Mutations in a minibinder against a YCII-related domain-containing protein

The target was a YCII-related domain-containing protein from Helicobacteraceae.

Target sequence: MGNLFVCLVNYTKPLEEVLQKLDAHRAYLKKGYDKGILLASGARIPRDGGIIIGKFANKDEALSFSQADPFTQHNLARYEIFEFEPILHAQILTDFLKQ

Starting binder sequence: SEEAVRELREGLGRVRAKLDEVERLLNAGEADPRKAMARLLAILAELDGLESKYKNYIDDESMATIERLTYYIARLLKQAREMAEEEERRR

In silico complex, binder last:
Amino acid sequence: MGNLFVCLVNYTKPLEEVLQKLDAHRAYLKKGYDKGILLASGARIPRDGGIIIGKFANKDEALSFSQADPFTQHNLARYEIFEFEPILHAQILTDFLKQ
Amino acid sequence: SEEAVRELREGLGRVRAKLDEVERLLNAGEADPRKAMARLLAILAELDGLESKYKNYIDDESMATIERLTYYIARLLKQAREMAEEEERRR
């Protein structure tokens, strides 16, 4: 049963400190996209954090993903993780959800 | 294409020029530090937009430039924040 996870990546340091690890963070997320577990991600507006949307086998795997993020490792952000069952979804997501 | 790479490089040049102007104004004491921070956030959004628009055309040189501009923005944000905090202490 593959649920979707919405991760709020809440910055805990000034943006200038976060930006110094942006490259490492984006490289980390690329690995998630390459594995097919991430759907979309980006900075919030206003830029007080980001949002990452993906699939994980369970909440423990989502938590492990969050703990390995360079932003978490460098104490630049804290994840807030919401799991939901996508009972209603656009047809374009069907193949993503099957895996 | 060659055109997309050139357009990206020109956009990165405009971002750099805007950052140079913000730095000049901050160093000369001619900018409100809080307004400078807001402008820097807008410039960061412009840089992100260039990355997104041209994502399939970012060569190694452009990637290095984007990283350098990101660090430049971070440095100016820190400078502006420190100046704003200093103004608060003087009141």

All structures were computed, and every effect on binding described here rests on a calculated assessment of the interface rather than on a measurement.

Round 1. The binder mutation Y71R left predicted binding about the same, and the starting design remained the template. On helix 3, the tyrosine had rested against target Q20, whereas arginine formed a salt bridge with target D23. The new charge pair may only have offset the lost packing.

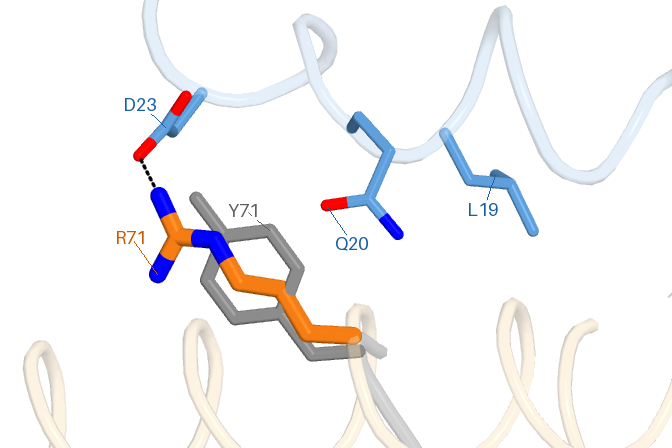
Y71R beside target L19, Q20 and D23, with the old side chain in gray, the new one in orange and target residues in blue. Here and below, any dashes link polar atoms that lie close in one sampled model; only those that persist from model to model count as bonds in the text.

Round 2. The double mutant L44F/R81N came out far behind in the prediction and was discarded. In the template, L44 on helix 2 lay against target L19 and R47, while R81 on helix 3 contacted target P14 and formed a salt bridge with target E16. The variant could not be placed reliably on the target. Added bulk at position 44, lost charge at position 81, or both could have been responsible.

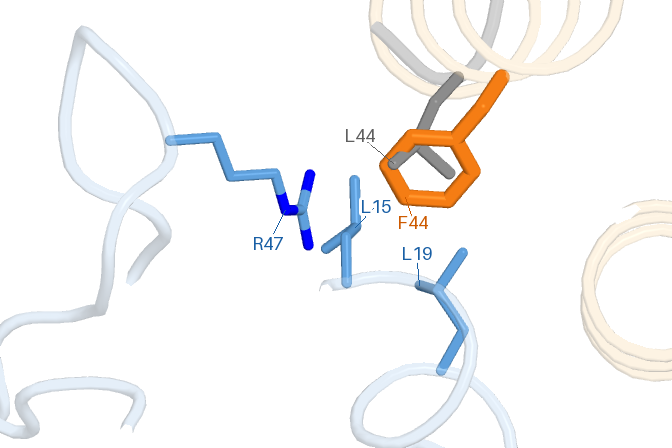
L44F shown with target L15, L19 and R47.

Round 3. E51M was predicted to improve binding and entered the template. The glutamate on helix 2 had formed a salt bridge with target R26, and methionine packed against that same arginine. Arginine offers a hydrocarbon stem and a flat face as well as a charge, so a flexible nonpolar partner may have suited it while costing less to remove from water.

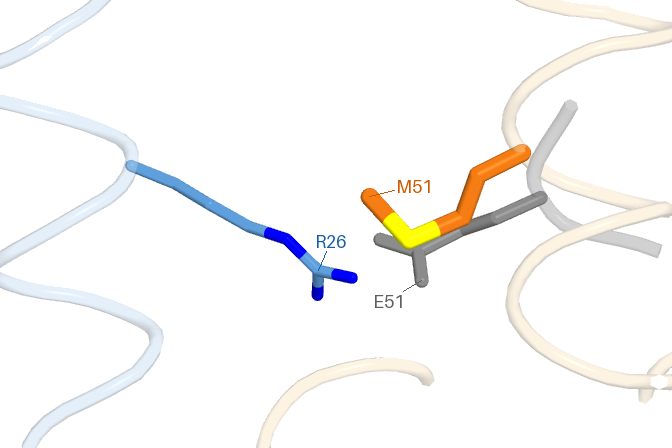
E51M next to target R26.

Round 4. With I73V, the design was roughly level with the template by the score, and isoleucine was retained. Both side chains on helix 3 only grazed target L19, which probably explains why removing one carbon mattered so little.

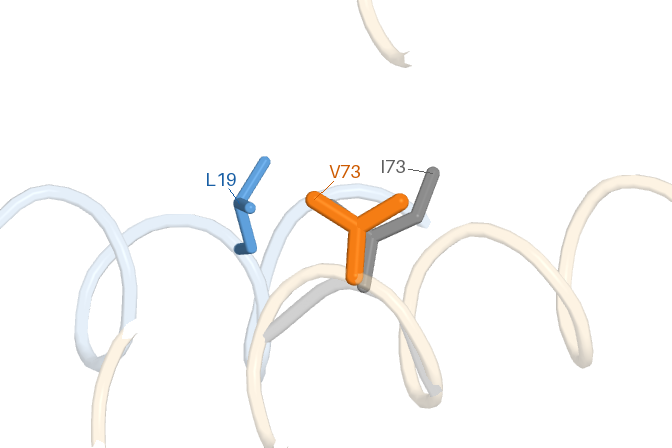
I73V and target L19.

Round 5. D48T was predicted to impair binding severely and was not kept. From helix 2, the aspartate had made salt bridges with both target R26 and R47, and with threonine no dependable binding arrangement emerged. A neutral side chain cannot replace these charge pairs, suggesting that the carboxylate anchored the binder.

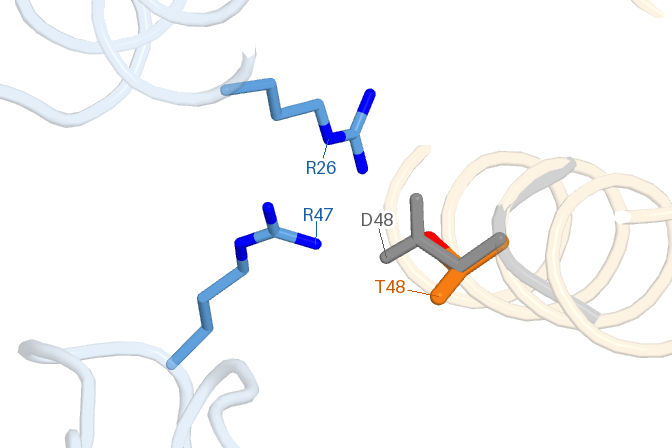
D48T laid onto the template's pose, with target R26 and R47.

Round 6. The Y71K variant was superior by the score and became the template. Lysine exchanged the tyrosine's contact with target Q20 for a salt bridge to target D23. Arginine had made the same pairing in round 1 without benefit, so charge alone did not explain the gain. The shape of lysine may have mattered, as may the presence of M51 in this template.

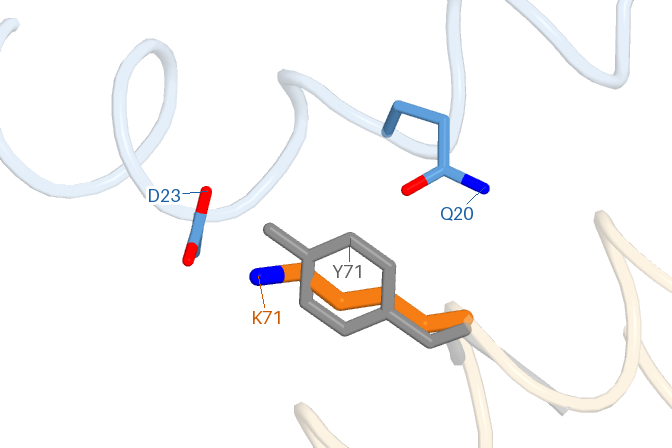
Y71K alongside target Q20 and D23.

Round 7. A variant carrying R81D was predicted to bind far more weakly and was set aside. The mutation put a negative charge where arginine had paired with target E16, and the modelled placement became uncertain. Replacing attraction with repulsion between two carboxylates was a likely cause.

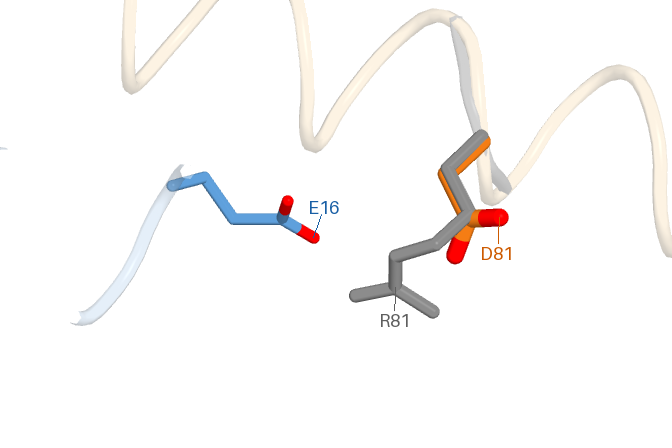
R81D superimposed on the template's pose, with target E16.

Round 8. A74G came out behind in the prediction, so alanine stayed. Its methyl group on helix 3 had sat against target E16 and L19, whereas glycine only brushed these residues and target Q20. Binder K71 gained packing and a backbone hydrogen bond with target Q20, and binder I73 settled against target L19. These gains apparently did not make up for the missing methyl group or for glycine's tendency to destabilize helices.

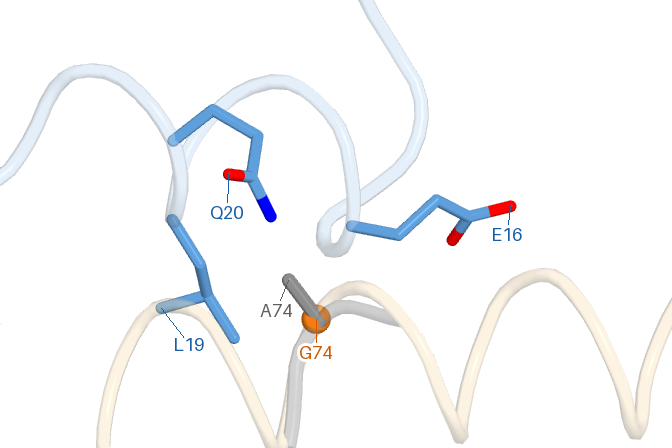
A74G with target E16, L19 and Q20.

Round 9. L44M was inferior by the score and was not adopted. Methionine touched target L19 and R47 just as leucine had, so the contacts did not account for the difference. The branched, less flexible leucine may simply have fitted better.

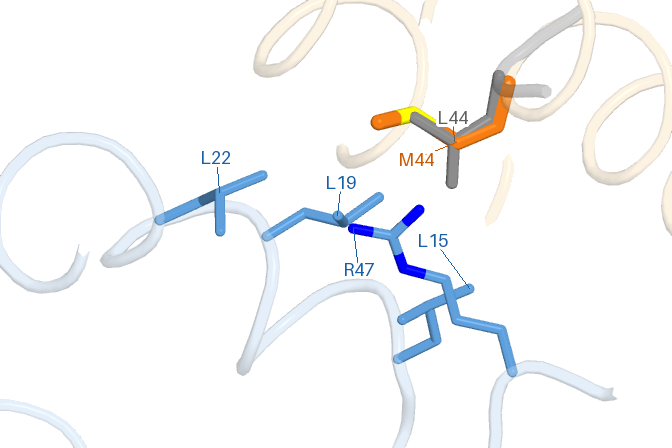
L44M among target L15, L19, L22 and R47.

Round 10. E67Y was predicted to impair binding, leaving the template unchanged. The glutamate on helix 3 had lain against target D23, bringing two negative charges together. Tyrosine kept the contact and removed the repulsion, so the contacts gave no clear reason for the decline. A large ring may have been poorly suited to this polar spot.

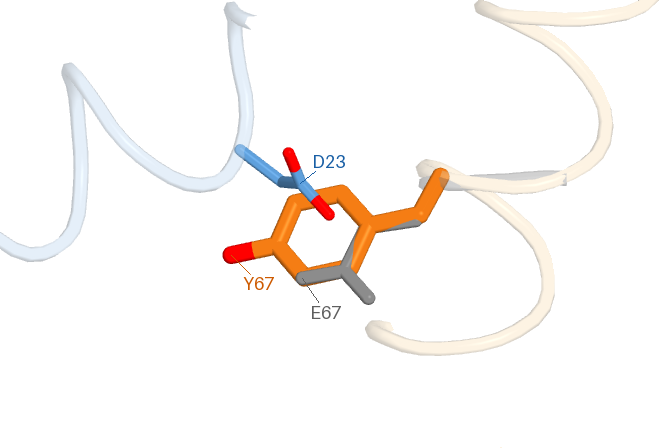
E67Y beside target D23.

Round 11. Weaker binding was predicted for L77V, which was dropped. Leucine on helix 3 had reached target L15, but the shorter valine met target E16 instead, and the salt bridge from binder K71 to target D23 disappeared. The loss of both a hydrophobic pairing and a charge pair plausibly explained the result.

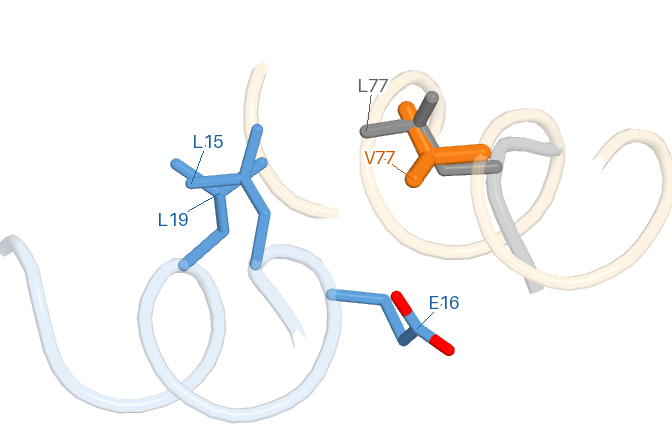
L77V with target L15, E16 and L19.

Round 12. E67F fell far behind the template in the prediction and was rejected. Like tyrosine, phenylalanine replaced the glutamate against target D23, but here binder K71 also lost its salt bridge to that residue. A ring without even a hydroxyl group may have been a still poorer neighbor for the aspartate.

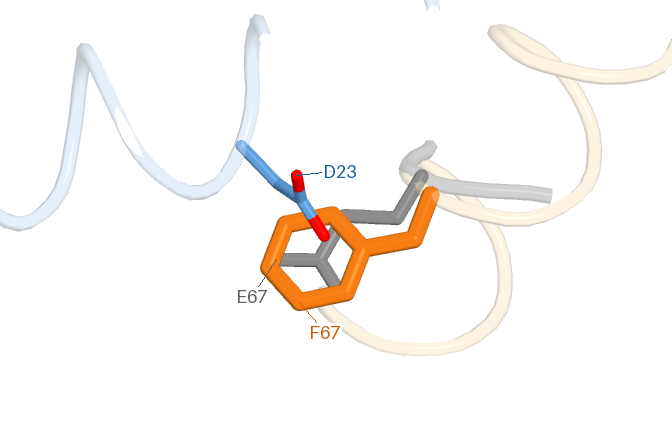
E67F next to target D23.

Round 13. E82K made no appreciable difference to predicted binding and was not carried forward. Neither side chain at this helix 3 position made lasting contact with the target, consistent with a tolerated charge reversal. Binder T70 lost its contact with target L22 at no evident cost.

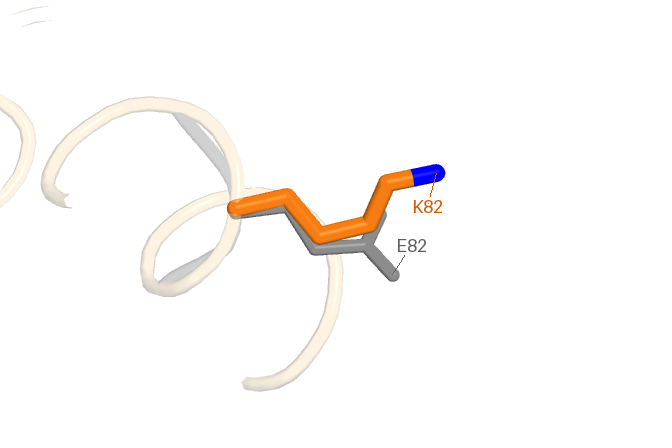
E82K, with no target residue near enough to be drawn.

Round 14. L44E was greatly inferior by the score, and leucine was kept. The template's packing against target L19 and R47 gave way to a complex that could not be modelled with confidence. Although R47 might have offered a charge partner, burying a carboxylate beside L19 probably cost more than such a pairing could return.

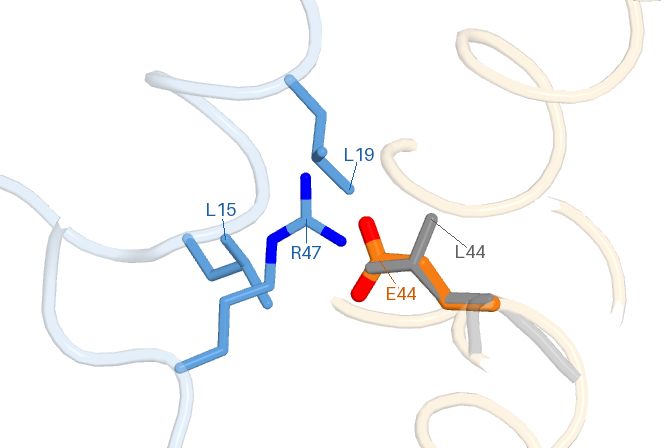
L44E laid onto the template's pose, with target L15, L19 and R47.

Round 15. Together, L44W and L77D were predicted to weaken binding sharply, and neither was retained. Binder L44 had contacted target L19 and R47, and binder L77 had contacted target L15, but the variant had no well-defined placement. Tryptophan may have been too large, and aspartate too polar for a leucine partner, although their effects could not be separated.

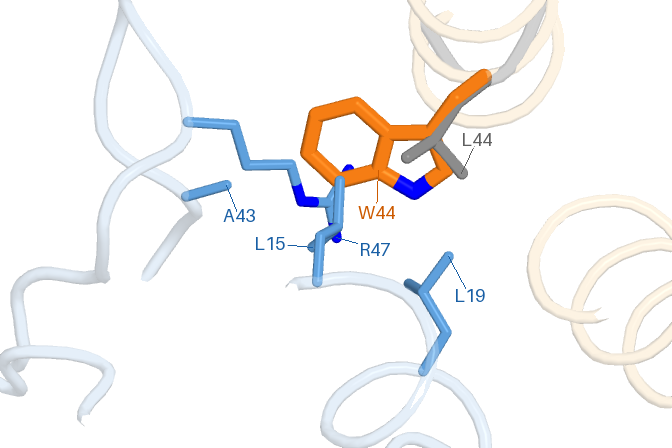
L44W superimposed on the template's pose, with target L15, L19, A43 and R47.

Round 16. The pair I66W/E67N came out ahead in the prediction, and both helix 3 mutations joined the template. Tryptophan packed against target R26, which isoleucine had scarcely reached. Asparagine stayed against target D23 without the like charge and donated or accepted a hydrogen bond with R26. Binder T70 also gained a hydrogen bond to R26 and binder A74 a contact with target Q20, while binder M51 lost its packing on R26. Fuller engagement of the arginine and relief of repulsion may both have helped, but neither mutation was tested alone.

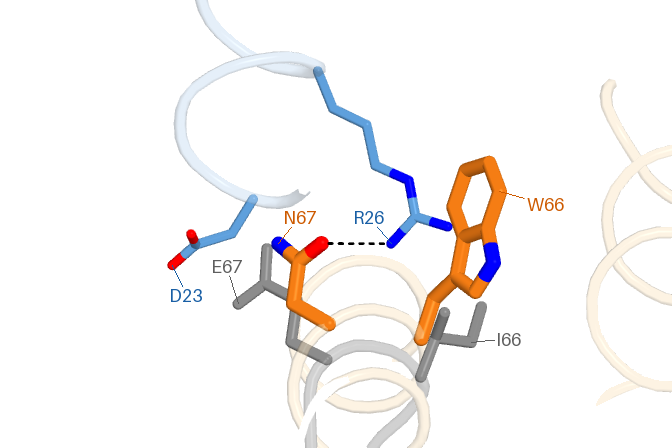
E67N and I66W with target D23 and R26.

Round 17. The K55N variant was predicted to bind more tightly and became the template. Neither residue at this loop position touched the target consistently, although binder K71 gained packing against target D23. The contacts offered no direct explanation, and an indirect effect through loop shape or overall charge was possible.

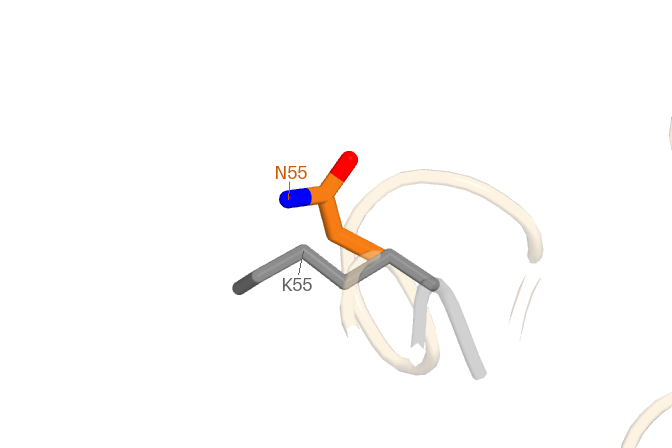
K55N, with no target residue close enough to be shown.

Round 18. A74F was predicted to impair binding greatly and was discarded. Alanine had fitted against target E16, L19 and Q20, whereas phenylalanine contacted target L15, L19 and R47. Binder L44 and T70 both lost their packing on L19, and binder D48 lost its salt bridge to target R26. The ring appeared to make room for itself at the expense of established interactions.

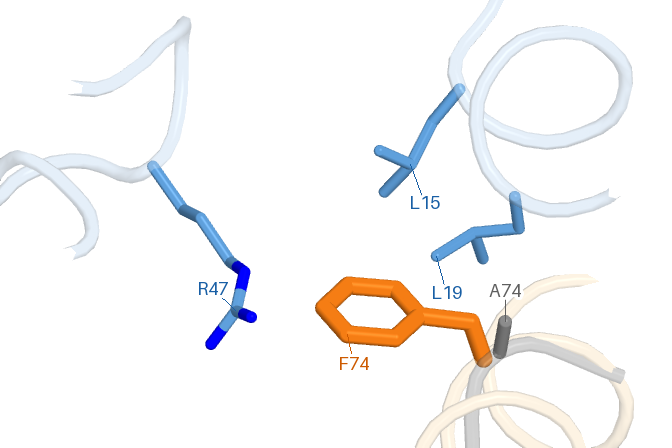
A74F with target L15, L19 and R47, the old binder being laid onto the new pose.

The best design was the template from round 17, which carried E51M, K55N, I66W, E67N and Y71K. It came out far ahead of the starting design in the prediction, and its interface was modelled with confidence.

Final binder sequence: SEEAVRELREGLGRVRAKLDEVERLLNAGEADPRKAMARLLAILAELDGLMSKYNNYIDDESMATWNRLTKYIARLLKQAREMAEEEERRR

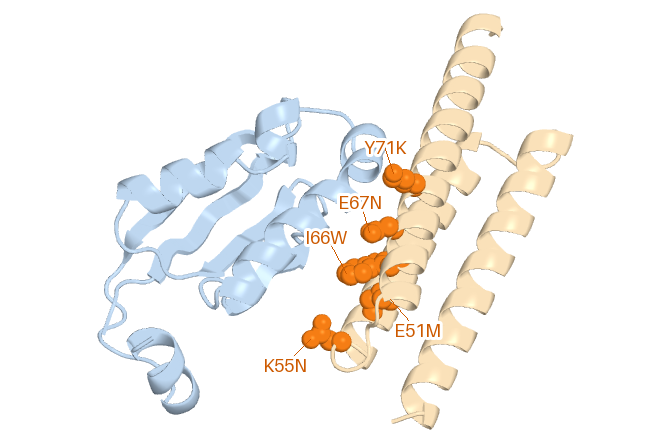
The whole final complex, with the target in pale blue, the binder in pale orange and side chains that differ from the start as orange spheres.

Overall, the predictions favored close packing around target L19, flanked by complementary charges. On the binder, this meant leucine at 44, a small alanine at 74, and T70, which was never varied but contacted target L19, L22 and R26. Aspartate at 48 paired with target R26 and R47, lysine at 71 with target D23, and arginine at 81 with target E16. Tryptophan at 66 and a neutral, polar asparagine at 67 were favored as a pair around target R26 and D23. Methionine at 51, asparagine at 55 and leucine at 77 were each preferred when tested, although none was among the final interface contacts. The predictions argued against replacing L44, removing the charge at 48, reversing it at 81, shortening L77, placing an aromatic ring at 67, or putting either glycine or a bulky residue at 74.